A helical minibinder against a Tumebacillus DUF4362 domain-containing protein

The starting design is a 63-residue minibinder whose two helices lie against strands and loops of the target, a DUF4362 domain-containing protein from Tumebacillus. All structures and binding changes here are computed predictions, not laboratory observations.

Target sequence: MNMRKFLVLFCFLMLATGCSSTQQYSSETAIQNGDVISEGPKTGNLDKFYKFLSDMESQQPSDVKITRYTKEGDPIFFTMQYDGKKIKVFIDSSKDKFGGGTQTFQCLSIEKDEHAYETEYSLTGCDISSPLNILIVEKK

Starting design: QPPDEDDYYDEWGFARNYLFLLRQLQQQQAQGQQPPKTPEELYRELKREYREYRREKRRRRAQ

On the binder's first helix, Trp12 rests on the target's Arg68, Ile76 and Phe78, Arg16 forms a salt bridge with Asp96, and Tyr18 and Leu19 meet Leu132. On the second, Lys47, Arg51 and Arg54 face an acidic patch that includes the target's Glu118 and Glu120. Each variant is made from, and compared with, the best design so far, called the template.

Q: What does Y8E+W12R+R51E+R54Q do?

A: It scores far below the template, with no reliable pose. Binder Tyr8 covered the target's Gly40, Trp12 covered a partly hydrophobic patch, and both arginines paired with target glutamates. Putting Arg12 near the target's Arg68 and Glu51 near its acids plausibly adds repulsion, though no mutation is isolated.

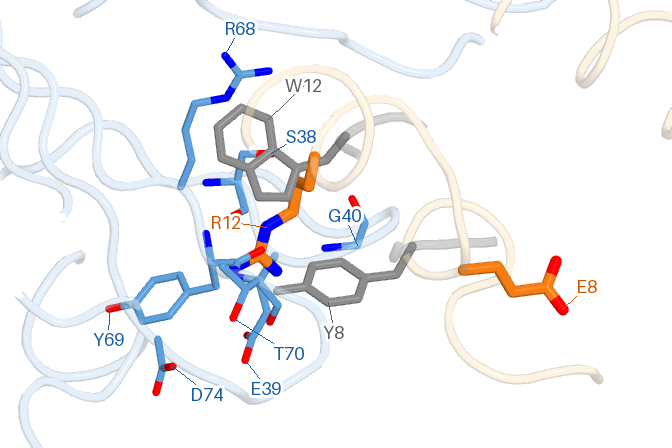
W12R and Y8E laid onto the earlier pose near target Gly40, Arg68 and Thr70, with old side chains gray, new ones orange and target residues blue. Throughout, dashed lines are the polar contacts of just the one model drawn; the text follows the consensus of the predictions, so the two can differ.

Q: How does F14N+Y18V fare?

A: This pair is greatly inferior by the score and yields no dependable pose. Binder Phe14 lay against the target's Asn133, while Tyr18 touched Leu132 and hydrogen-bonded to Ser130. The smaller replacements probably cover that surface poorly.

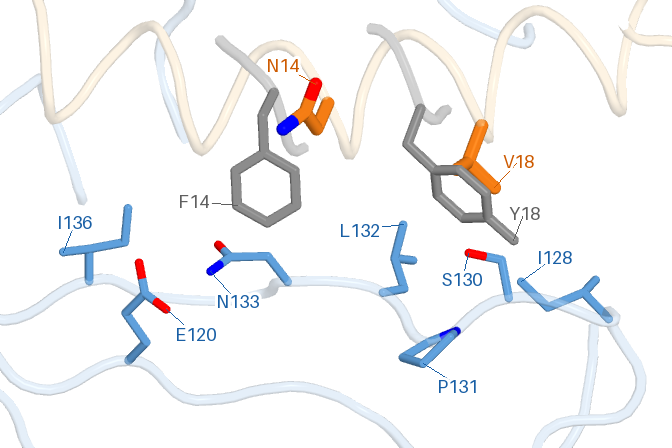
Y18V and F14N beside target Ser130, Leu132 and Asn133.

Q: What comes of F14R+A15D+L19R+R23Y?

A: The variant scores far below the template and cannot be placed with confidence. Binder Phe14 and Ala15 met the target's Asn133, Leu19 met Ile91 and Leu132, and Arg23 met Gln103. Charges replacing nonpolar side chains may be costly to bury here.

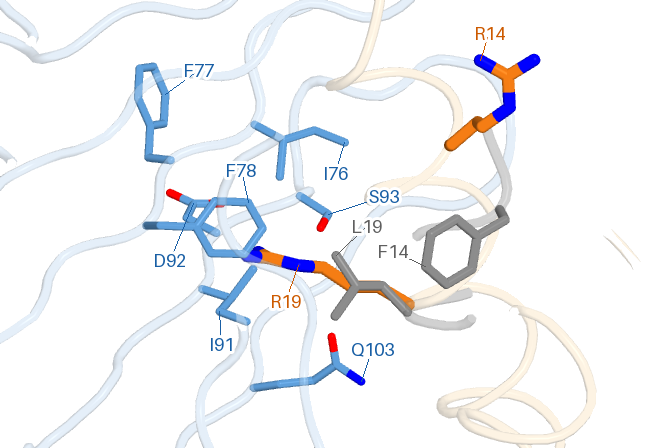
F14R and L19R laid onto the earlier pose, with target Ile76, Phe78, Ile91 and Gln103.

Q: What about Y18N alone?

A: It is inferior by the score. Binder Asn18 keeps the hydrogen bond to the target's Ser130 but loses Leu132, and binder Phe14, Leu22 and Tyr43 also lose contacts. The tyrosine ring evidently offers something that a hydrogen bond alone does not.

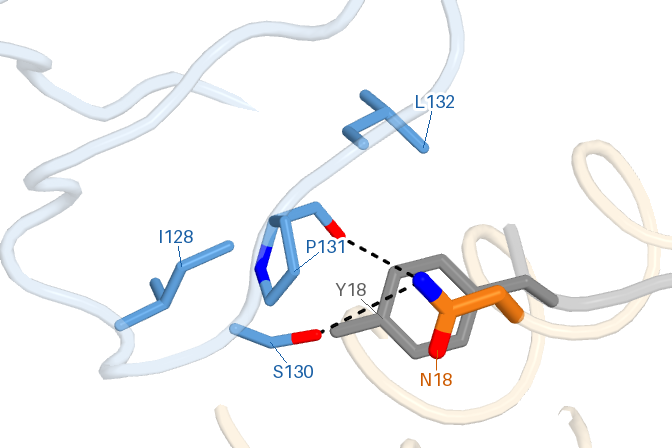
Y18N next to target Ser130, Pro131 and Leu132.

Q: How does F14K+R16Q+L22H+P39Q compare?

A: It scores far below the template, and its pose is uncertain. Neutral Gln16 cannot reproduce the salt bridge to the target's Asp96, and polar residues replace the binder's Phe14 against Asn133 and Leu22 against Phe105. Binder Pro39 only grazed the target. The causes cannot be separated.

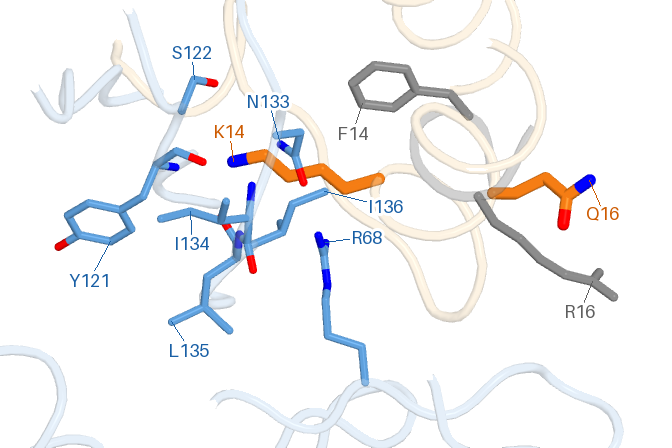
R16Q and F14K laid onto the earlier pose, with target Arg68, Asn133 and Ile136.

Q: What happens with R16P+R23H?

A: By the score it is much inferior, with no trustworthy pose. Binder Arg16 reached the target's Thr70, Ile76 and Asp96, and Arg23 lay on Gln103. Proline removes a charge and lacks the backbone NH a helix needs, so it may also distort the fold.

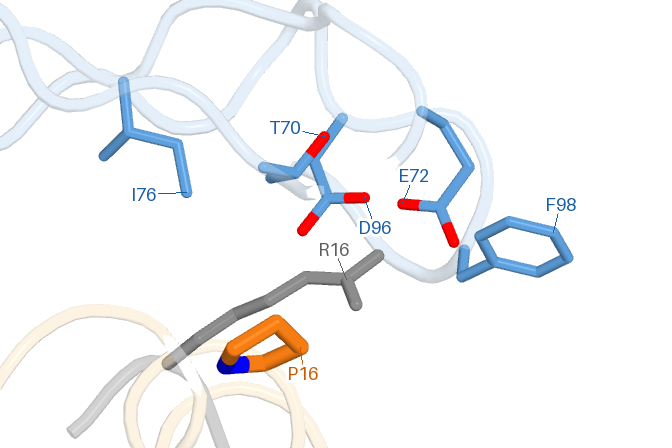
R16P laid onto the earlier pose near target Thr70, Ile76 and Asp96.

Q: Where does L19K+R58Q land?

A: It scores far below the template. The binder shifts, and its Lys19 hydrogen-bonds to the target's Ser93 instead of packing against Ile91 and Leu132. Binder Gln58 trades Tyr117 for His115 and Glu118, while Tyr18 loses its partners. The new polar contacts seem a poor exchange for hydrophobic packing.

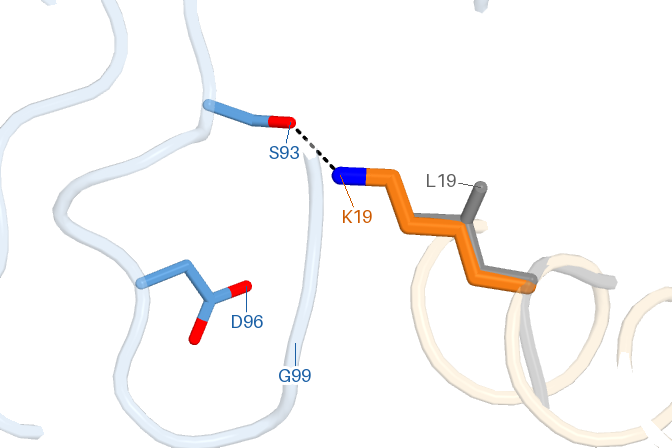
L19K near target Ser93, Asp96 and Gly99, with the old binder laid onto the new pose.

Q: What does W12R+R51E do on its own?

A: It scores below the template, though less severely than when accompanied by Y8E+R54Q. In a shifted pose, binder Arg12 hydrogen-bonds to the target's Ser38 but leaves Ile76 and Phe78 and sits near the like-charged Arg68. Binder Glu51 holds no steady contact where arginine bridged to Glu118 and Glu120. Either mismatch could contribute.

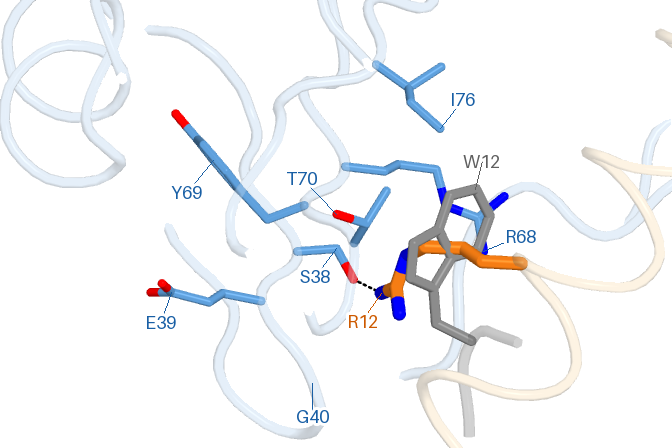
W12R among target Ser38, Arg68 and Ile76.

Q: How does E11N fare?

A: It is superior by the score and becomes the template. Binder Glu11 sat close to the target's Glu118 and Glu138, whereas Asn11 only brushes the surface. Relief of charge repulsion is the likely benefit. Binder Trp12 also gains contact with Tyr69, and Phe20 with Phe98.

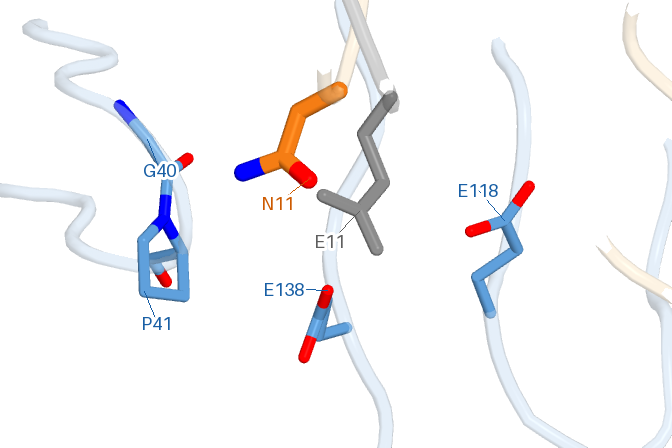
E11N near target Gly40, Glu118 and Glu138.

Q: What is the effect of Y43R?

A: The variant scores below the template. Binder Tyr43 lay on the target's Pro131 and Leu132 and hydrogen-bonded to the Asn133 backbone. Arg43 bonds to the Pro131 backbone instead and leaves Leu132, while binder Phe14 and Ala15 lose Asn133 as the pose moves. A ring appears to seat this region better.

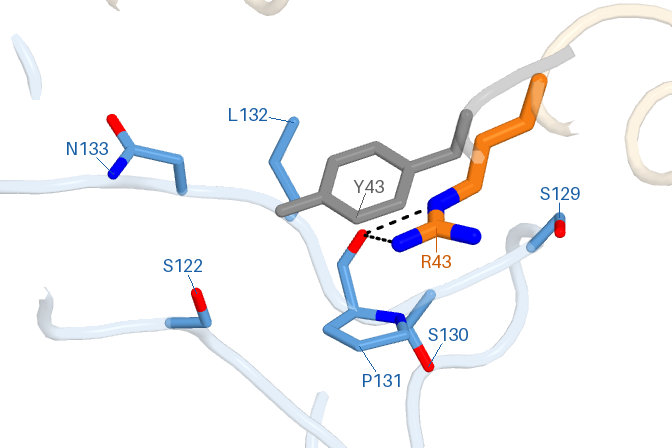
Y43R beside target Ser129, Pro131, Leu132 and Asn133.

Q: And R58H?

A: It scores about level with the template and is not kept. Histidine rests on the target's Tyr117 as arginine did, suggesting that this contact does not need a full positive charge.

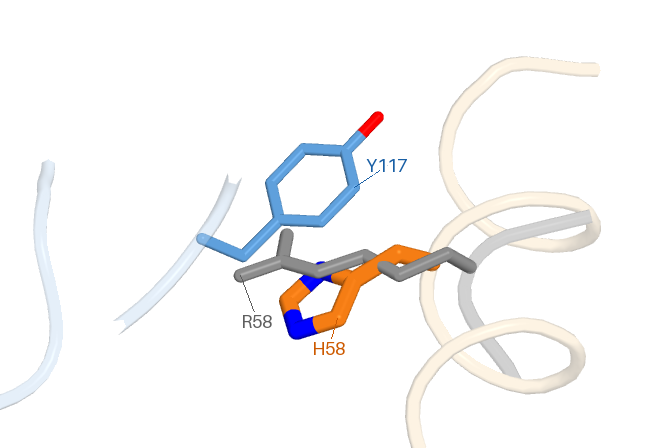
R58H beside target Tyr117.

Q: What does W12F+P39Y bring?

A: The score is essentially unchanged, so the template stays. Binder Phe12 covers the same target residues as tryptophan, including Ile76 and Phe78, without its hydrogen bond to the Tyr69 backbone. Binder Tyr39, like proline, hardly reaches the target. The pose shifts, but a smaller hydrophobic residue seems acceptable at position 12.

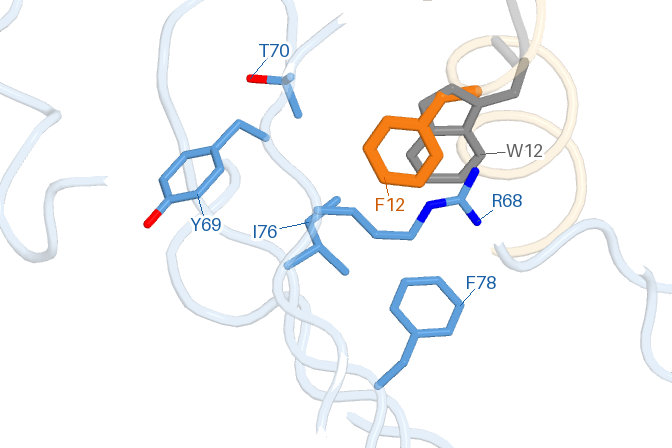
W12F near target Arg68, Ile76 and Phe78, with the old binder laid onto the new pose.

Q: How does N11Y+A15Q+R23Q+Y53S compare?

A: It scores above the template, and all four mutations are carried forward. Binder Tyr11 reaches the target's Ile136 and hydrogen-bonds to Glu120 and Asn133. Gln15 adds a bond to the target's Asn133 backbone, and Gln23 swaps a bond to Gln103 for one to the Thr102 backbone. Binder position 53 makes no steady contact either way. The pose shifts, drawing binder Trp12 off Ile76. Fuller contact around Asn133 may explain the gain, but no mutation can take sole credit.

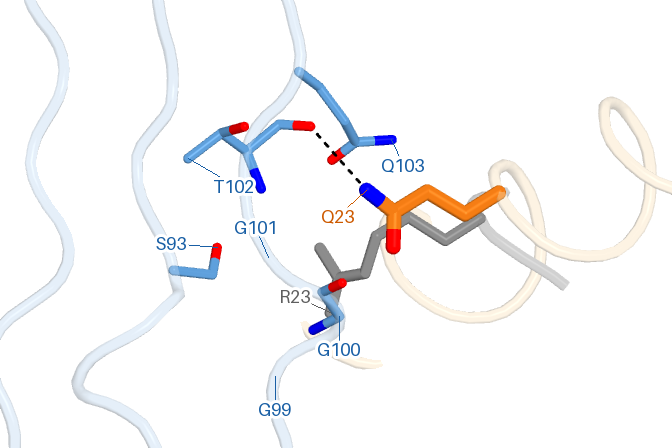
R23Q near target Gly100, Thr102 and Gln103.

Q: What follows from P2F+E5I?

A: The pair is far inferior by the score. Binder Phe2 moves to the target's Glu118 and Ile136, and neither it nor Pro3 retains Tyr117. Binder Ile5 touches Pro41 as glutamate did. These modest contact changes do not explain so large a drop.

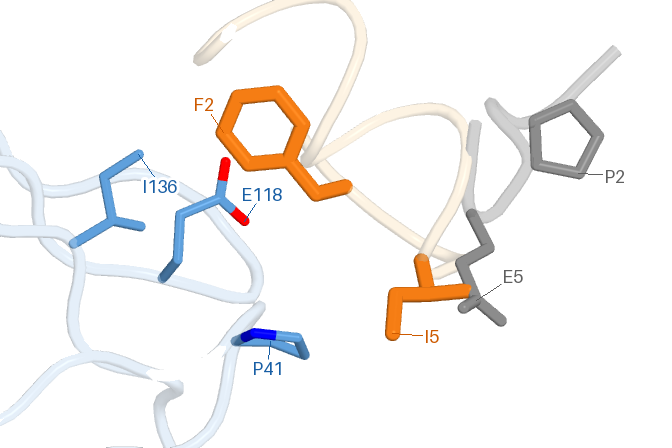
P2F and E5I near target Pro41, Glu118 and Ile136, with the old binder laid onto the new pose.

Q: How does Y9W+L22M fare?

A: It scores below the template. Binder Trp9 keeps tyrosine's target partners, Glu39, Gly40, Thr70 and Lys71, while Met22 keeps Ile128 but loses Phe105. Binder Tyr11 also loses its hydrogen bond to Asn133. The larger ring finds no new partner, and leucine may fit Phe105 better.

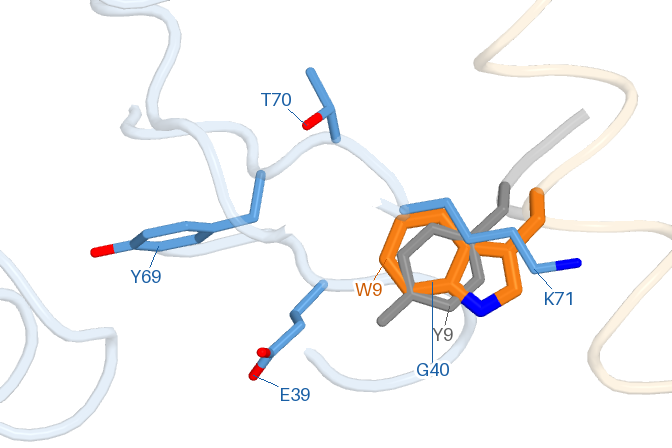
Y9W against target Glu39, Gly40, Thr70 and Lys71.

Q: What does R16L do?

A: By the score it is inferior. Binder Leu16 touches the target's Ile76 but gives up arginine's salt bridges to Glu72 and Asp96 and its packing against Thr70 and Phe98. This acidic spot appears to favor a long, positive side chain.

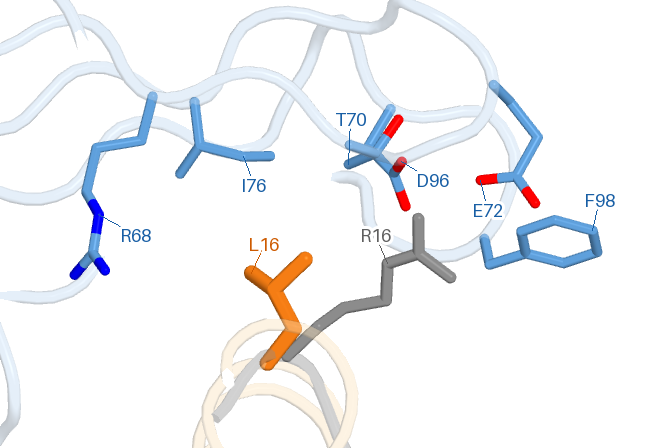
R16L among target Glu72, Ile76, Asp96 and Phe98.

Q: Where does P3L+W12L land?

A: It is superior by the score and becomes the template. Binder Trp12 had moved toward the target's Ser38 and the stretch from Asn133 to Ile136, whereas Leu12 settles onto Arg68, Tyr69, Thr70 and Ile76. Binder Leu3 touches Glu118 in place of Tyr117, and Tyr11 trades its side-chain hydrogen bonds for a backbone bond to Asn133. Leucine may fit better alongside Tyr11, though P3L could also contribute.

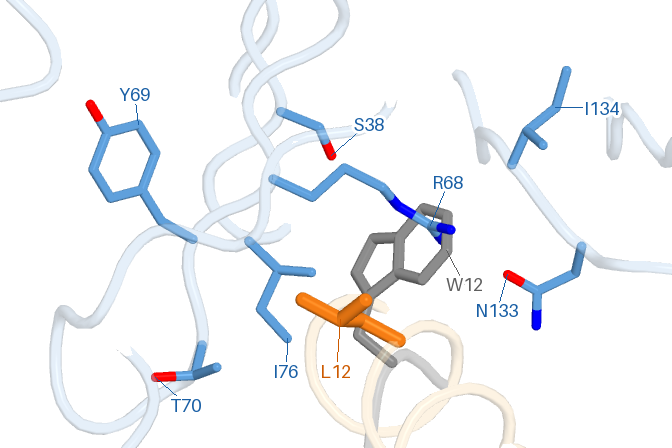
W12L near target Arg68, Tyr69, Thr70 and Ile76.

Q: What comes of Y11L+L12D+F14Y+Y50W?

A: The variant scores far below the template. Binder Leu11 keeps only the target's Ile136, and Asp12 gains a salt bridge to Arg68 but abandons the surrounding packing. Binder Tyr14 loses Asn133, while Trp50 rests more fully on Ile136. The gains apparently cannot offset the first helix's losses.

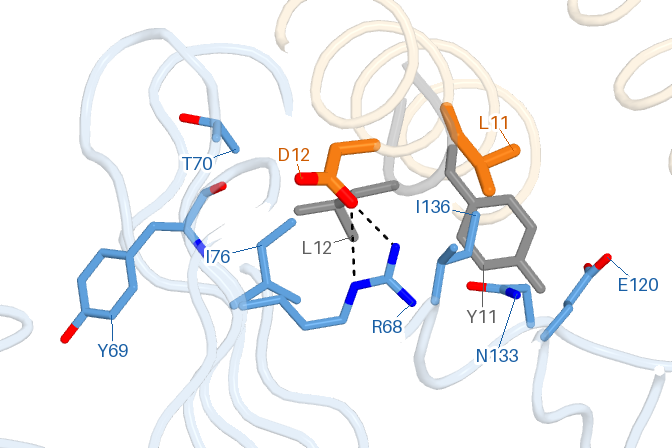
Y11L and L12D with target Arg68, Ile76, Asn133 and Ile136.

Q: How does Y9T+Y50I compare?

A: It is greatly inferior by the score. Binder Thr9 keeps the target's Thr70 and Lys71 but no longer reaches Glu39 or Gly40, and Ile50 loses tyrosine's light touch on Ile136. Binder Tyr11 also sheds contacts. Both smaller side chains may leave gaps, though their effects are not separated.

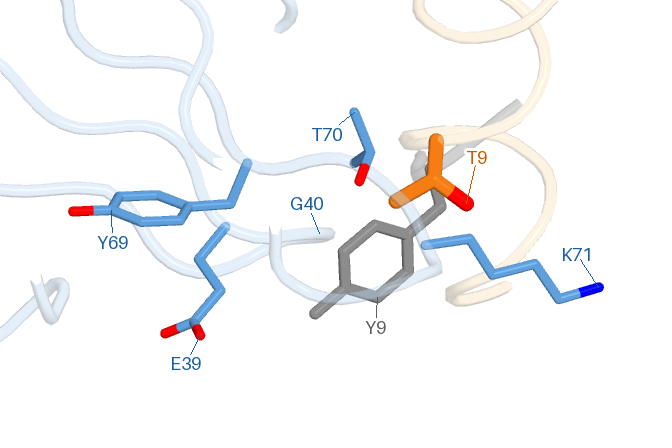
Y9T near target Glu39, Gly40, Thr70 and Lys71.

The best design overall carries P3L+E11Y+W12L+A15Q+R23Q+Y53S relative to the start. It scores far above the starting design, and its predicted interface is confident.

Final design: QPLDEDDYYDYLGFQRNYLFLLQQLQQQQAQGQQPPKTPEELYRELKREYRESRREKRRRRAQ

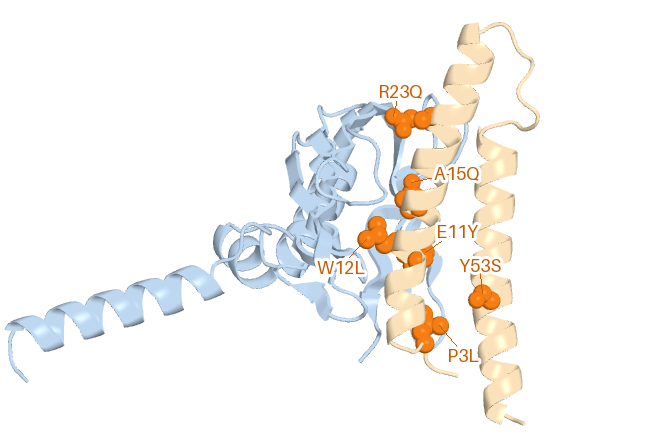
The whole final complex, with the target pale blue, the binder pale orange and side chains that differ from the start as orange spheres.

The predictions favor a binder whose first helix carries most of the packing. Position 12 suits a hydrophobic side chain against the target's Thr70 and Ile76, and Leu19 suits the patch at Ile91 and Phe105. Binder Tyr18 and Tyr43 cover the target's Leu132 and hydrogen-bond nearby. Binder Arg16 supplies positive charge for Glu72 and Asp96, as Lys47, Arg51 and Arg54 do for the patch at Glu118 and Glu120. Position 11 does better uncharged. Tyr11 and Gln15 around the target's Asn133, along with binder Tyr9, Phe14 and Leu22, belong to the best-scoring arrangement, although they were judged only in combinations.

The predictions disfavor an acid at binder position 11, the loss of Arg16, and replacing the ring at 18 with asparagine or at 43 with arginine. Combined mutations also warn against charges at 12 or 19 and an acid at 51. A new hydrogen bond or salt bridge is not expected to help much if it costs the packing around it.